Exploring a minibinder against HlyU

The target is the bacterial transcriptional activator HlyU: MFSKLKNLFNNNSSTVGASHYKDFQIVPTPRKSSGAYTTEGKIFKEIAGVKMSAYFIRTDTFSKKDDAIECIERKARVIIDENGEKIFDKDWL

The starting design is a helical minibinder of 66 residues: QSEEEAEAAALAAIASATTEEEAEAEFDKARDTALTRQSTLGVSPDTTQRRLYRYYRYYKRYRRLL

The two are predicted to dock like this:
């Protein structure tokens, strides 16, 4: 049984949901809620050897997952532009 | 009147959690409930955003060790 092949397929799919912006990594994490996808995501950056992470959510929802992902990435870029590394010091984005 | 009670119940559930896993589960429930109330009961986006903020602050205190 070649479980290794399934891991390769899973690994290929796991790289689709991440993008990079100004040395930050944006990972959309939409969830289906009440028949629509949420605009949730995580932002990562390595600072002084430590991988920092921050979560954000907005109230917009979309019927199509891809539309939610595009919105999440756009919102994340605005958050990064407005705050830079200070996003990791905030309780809320 | 149920909006304020729903918010208070969600905060109490998150605050009563004794593990990070329990707190995360309660936050997930609170988030889903808030978004559902926005879509089905017409709760404003501004009110929904403030609730999500409060729920996340309560949940995040269990993650300060991370």
């Amino acid at each position: 049984m070649f479980s290794k092949l399934k891991n390769l397929f899973n690994n290929n799919s796991s790289t689709v949901g991440a993008s990079h912006y100004k040395d930050f990594q944006i990972v959309p994490t939409p969830r289906k809620s009440s028949g629509a996808y949420t605009t949730e995501g995580k932002i990562f950056k390595e600072i002084a050897g430590v991988k920092m992470s921050a979560y954000f959510i907005r109230t917009d929802t979309f019927s199509k997952k891809d539309d939610a992902i595009e919105c999440i990435e756009r919102k994340a870029r605005v958050i990064i532009d407005e705050n830079g590394e200070k996003i990791f010091d905030k309780d809320w984005l | 009147q149920s909006e304020e009670e729903a918010e208070a119940a969600a905060l109490a559930a998150i605050a009563s959690a004794t593990t990070e896993e329990e707190a995360e589960a309660e936050f997930d429930k609170a988030r889903d409930t808030a978004l559902t109330r926005q879509s089905t009961l017409g709760v404003s986006p501004d009110t929904t955003q403030r609730r999500l903020y409060r729920y996340y602050r309560y949940y995040k205190r269990y993650r300060r060790l991370l």

The site combines target strand residues E40, Y55 and I57 with target loop residues R31, S33, S34, T38, R58, T59, T61, D91 and W92. All structures and outcomes here are computed predictions, so experiments might show something different. Each design is made from the baseline, the best design so far. Residues belong to the binder unless marked as the target's.

L35 rests against target T38, and Q38 hydrogen-bonds to the backbone of target T59. Is it true that L35I with Q38F would leave predicted binding unaffected?

Result: No, predicted binding drops, and the starting design stays. The binder cannot be placed reliably, so there are no contacts to explain the loss, and either mutation could be responsible.

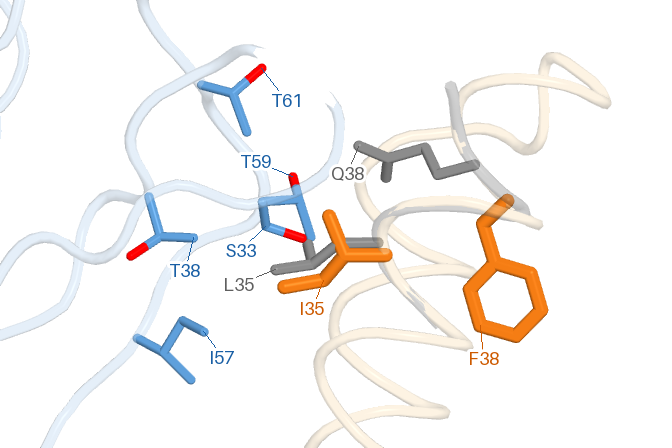
L35I and Q38F laid onto the earlier pose, with old side chains gray, new ones orange, and target S33, T38, I57, T59 and T61 blue. Here and below, any dashes link polar atoms that lie close in one sampled model; only those that persist from model to model count as bonds in the text.

K60 hydrogen-bonds to the backbone of target K90. Suppose K60T were introduced: what would happen?

Result: Little change in binding is predicted, and the baseline stands. Threonine finds no lasting partner, and binder R31 stops packing against target E40. The lysine's hydrogen bond seems dispensable.

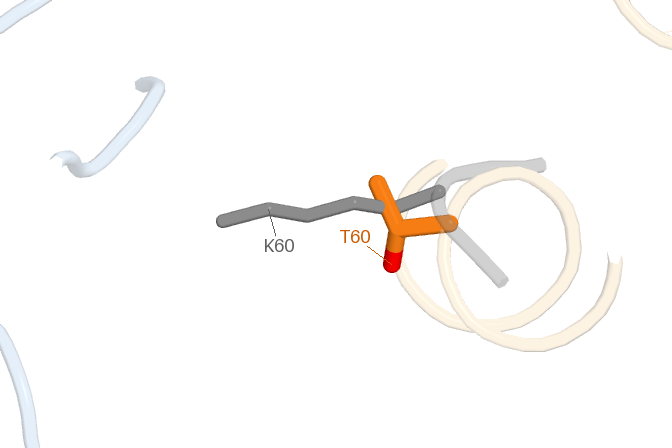
K60T, with the old binder laid onto the new pose.

L52, in the third helix, lies against target I57 and W92. Would L52F count as affinity-maturing?

Result: Yes, predicted affinity rises, and this becomes the baseline. Phenylalanine keeps both partners and also reaches target T59, suggesting that the larger ring covers this mostly hydrophobic patch better. L35 picks up target T61, although Q49 loses target W92 and R57 loses its salt bridge to target D91.

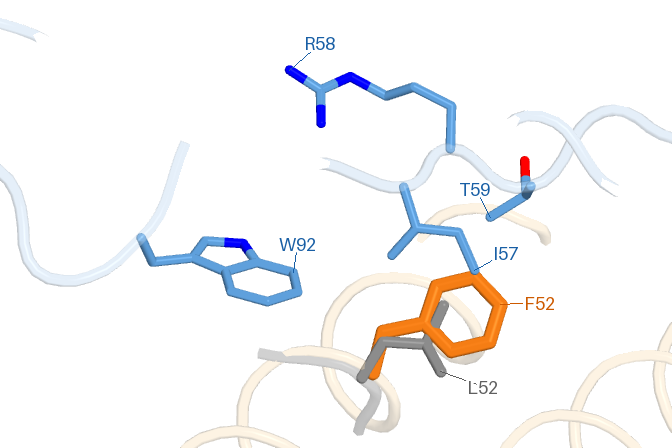
L52F beside target I57, R58, T59 and W92.

Y62, near the end of the third helix, has no consistent contact with the target. Would Y62R leave predicted binding untouched?

Result: No, predicted binding rises sharply, and Y62R is carried forward. Arginine has no stable partner either. Elsewhere, binder R31 trades its packing against target R31 and I57 for a hydrogen bond to target Y55. The contacts do not explain so large a gain.

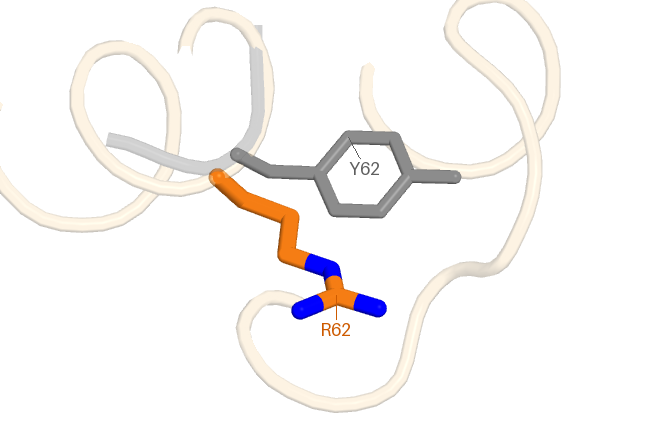
Y62R on the binder.

Binder R31, in the second helix, forms a salt bridge with target E40 and a hydrogen bond with target Y55, close to the like-charged target R31. F52 covers target I57, T59 and W92. What would happen with R31I and F52L together?

Result: Binding is expected to weaken, so neither is kept. Both new side chains touch only target I57. D32 exchanges its salt bridge to target R31 for hydrogen bonds to target S34, while L35 and Y56 lose target T61 and W92, respectively. Undoing the helpful L52F probably contributes, but isoleucine's own effect is unknown.

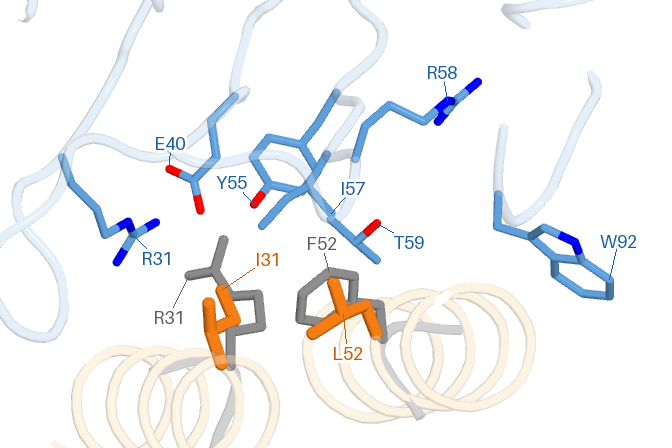
R31I and F52L with target R31, E40, Y55, I57, T59 and W92.

D28 only grazes target R31, while Y56 lies against target Y55 and W92. Would D28Y with Y56F mature the predicted affinity?

Result: No, predicted affinity falls steeply, and the baseline holds. Y28 meets target R31 and F56 retains both aromatic partners, but F27 loses target Y55. Either added bulk at 28 or the missing hydroxyl at 56 could be at fault.

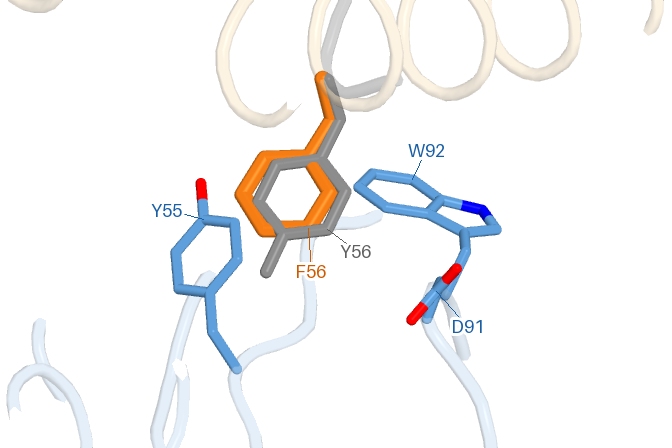
Y56F by target Y55, D91 and W92, with the old binder laid onto the new pose.

D28 still just brushes target R31, and Y53 leans on target W92. Is it true that D28Q with Y53A would make no difference?

Result: No, modelled binding improves, and both join the baseline. Glutamine packs against target R31, alanine still touches target W92, and binder R31 regains target I57. Longer reach at 28 or less bulk at 53 may help, but the two effects cannot be separated.

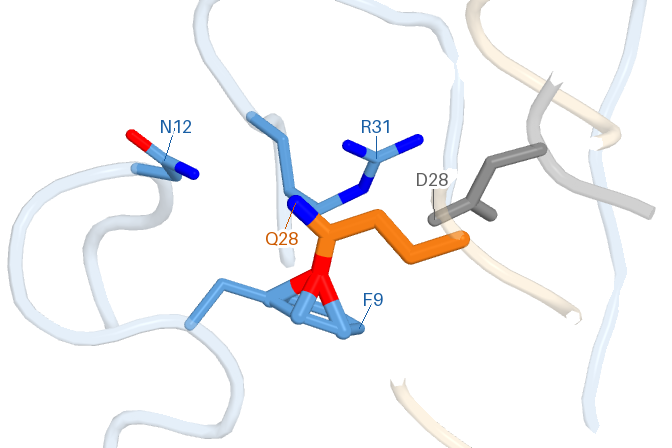
D28Q with target F9, N12 and R31.

A53 now presents just a methyl group to target W92. Suppose it were enlarged through A53L: what would follow?

Result: Computed binding weakens, so alanine stays. Leucine still touches target W92, but F27 and Y56 both lose target Y55, and binder R31 loses target I57. The larger side chain may wedge the binder away from these strand residues.

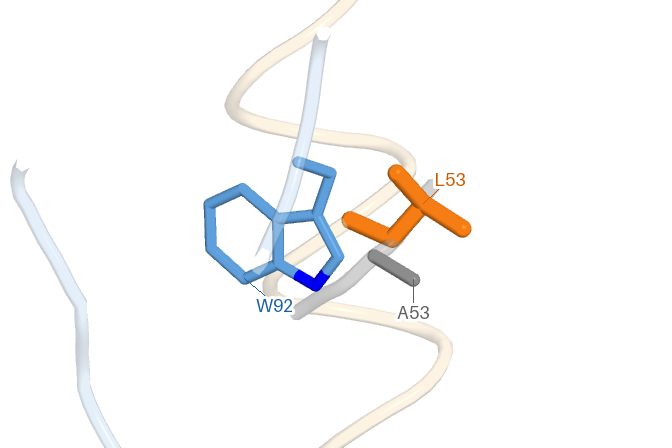
A53L beside target W92.

Binder R31 pairs with target E40, hydrogen-bonds to target Y55 and lies against target Y55 and I57, still near target R31. Would R31K be an affinity-maturing mutation?

Result: Yes, predicted affinity increases, making this the baseline. Lysine preserves these interactions except the packing against target Y55. Its smaller charged group may fit more easily beside the target's arginine, though the contacts show no clear cause.

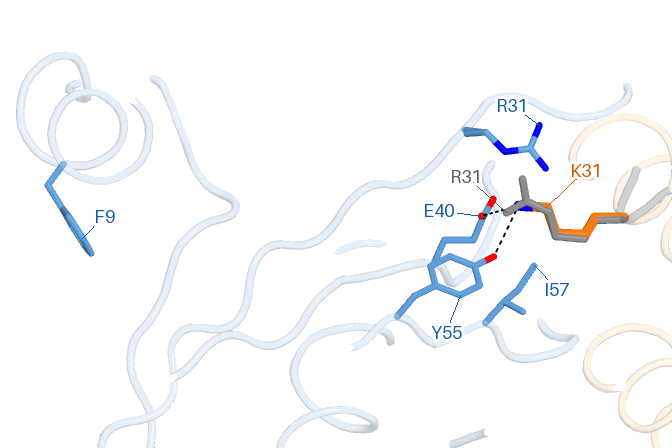
R31K among target F9, R31, E40, Y55 and I57.

K31 now engages target E40, Y55 and I57. Is it true that removing its side chain through K31G would leave predicted binding unaffected?

Result: Yes, predicted binding is essentially unchanged, and lysine is retained. Glycine loses those contacts, while K60 gains packing against target D91. Relief from repulsion by target R31 may offset the lost salt bridge.

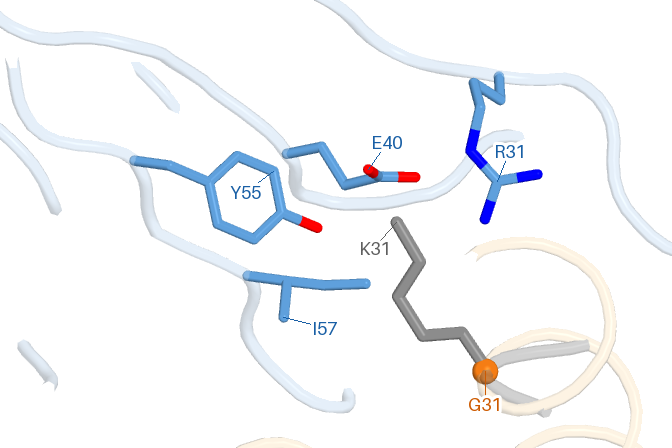
K31G with target R31, E40, Y55 and I57.

Q38 hydrogen-bonds to the backbone of target T59, and R57 again forms a salt bridge with target D91. What if Q38F and R57E were introduced?

Result: Binding is predicted to weaken, and both are discarded. Phenylalanine touches target T59, but its ring cannot supply the hydrogen bond. Glutamate has no lasting partner, K60 loses its own salt bridge to target D91, and Q49 slips off target T59. Both the lost hydrogen bond and a negative charge near an aspartate are plausible costs.

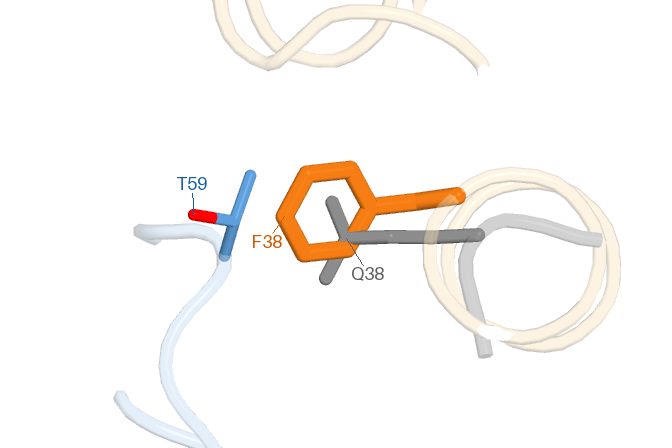
Q38F beside target T59.

In the third helix, T48 touches target T59 and A53 touches target W92. Would T48V with A53M qualify as affinity-maturing?

Result: No, computed affinity erodes badly, and the baseline is unchanged. The binder adopts a different pose, with V48 disengaged and M53 against target I47, M52 and F88. As with leucine, bulk at 53 may spoil the original fit, although losing threonine's hydroxyl could also matter.

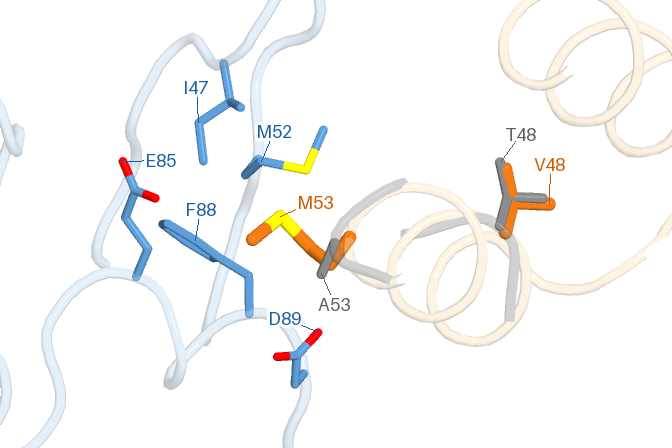
A53M and T48V with target I47, M52, E85, F88 and D89, the old binder laid onto the new pose.

D32, in the second helix, makes a salt bridge to target R31 and a hydrogen bond to target S33. Would D32P leave things as they are?

Result: No, predicted binding drops greatly, so aspartate stays. No reliable bound arrangement emerges. Proline cannot make those polar contacts and, lacking a backbone amide hydrogen, probably disrupts the helix too.

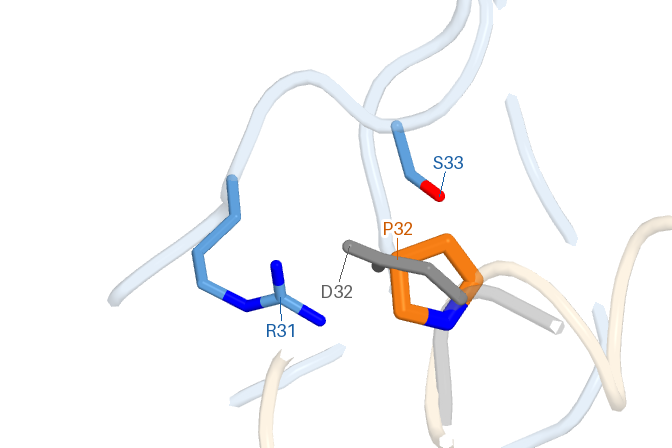
D32P laid onto the earlier pose, near target R31 and S33.

L11 sits in the first helix, with no regular partner on the target. Suppose L11V were made: what would happen?

Result: Modelled binding hardly moves, and leucine remains. Valine does not engage the target either, so this modest trimming probably leaves the interface alone.

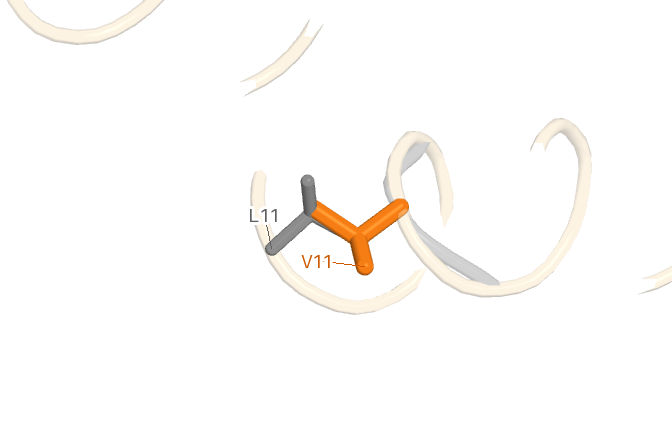
L11V, with the old binder laid onto the new pose.

Q28 both lies against target R31 and hydrogen-bonds to it. Would Q28W mature the predicted affinity?

Result: No, predicted affinity is much lower, and glutamine is kept. Tryptophan contacts target R31 and E40 but gives up the hydrogen bond. Together with the design containing D28Y, this suggests that large aromatic rings suit this charged patch poorly.

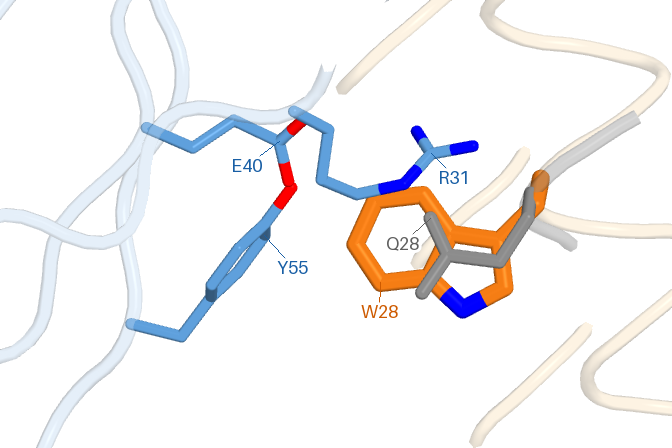
Q28W near target R31, E40 and Y55.

A53 rests against target W92. Is it true that A53G would leave predicted binding unaffected?

Result: Yes, predicted binding is about the same, and the baseline keeps alanine. Glycine only skims target W92, suggesting that leaving room matters more here than the contact itself.

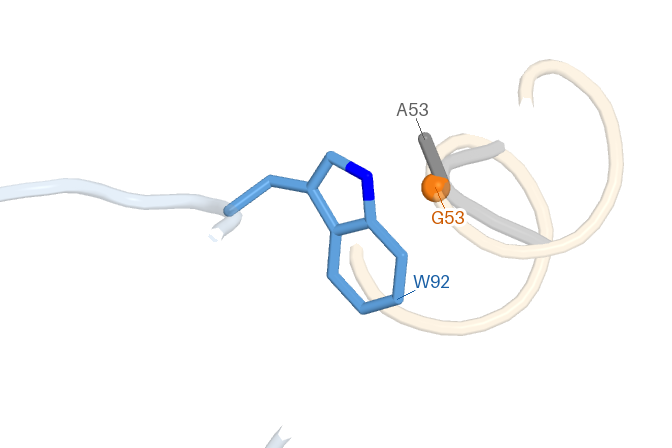
A53G beside target W92.

The best design overall carries D28Q, R31K, L52F, Y53A and Y62R, and is predicted to bind far better than the start: QSEEEAEAAALAAIASATTEEEAEAEFQKAKDTALTRQSTLGVSPDTTQRRFARYYRYYKRRRRLL

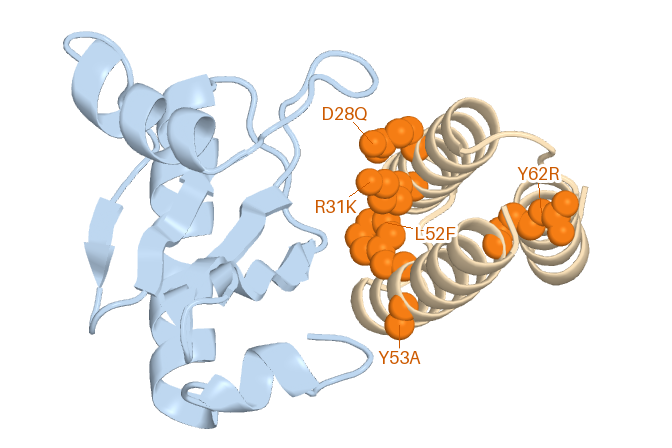
The final complex, with the target pale blue, the binder pale orange and the mutated side chains as orange spheres.

What does this target want from a binder? The predictions favor an aromatic center supplied by the second and third helices: F52 over target I57, T59 and W92, Y56 against target Y55 and W92, and F27 against target Y55. Beside them, position 53 does best small, as alanine or glycine. L35, P45, T48 and Q49 gather around target T59, while Q38 and Q49 hydrogen-bond to the target's backbone.

Around that center, the predictions favor polar partners: Q28 and acidic D32 for target R31, T36 for target S34, and basic R57 and K60 for target D91. At binder position 31, lysine outperforms arginine, yet glycine does about as well, so the salt bridge to target E40 appears optional. Arginine is strongly favored over tyrosine at 62, despite having no steady partner.

The predictions argue against tryptophan at 28, proline at 32 and leucine at 53. Tyrosine at 28, phenylalanine at 38, methionine at 53 and glutamate at 57 also warrant caution, though each appears only alongside another mutation.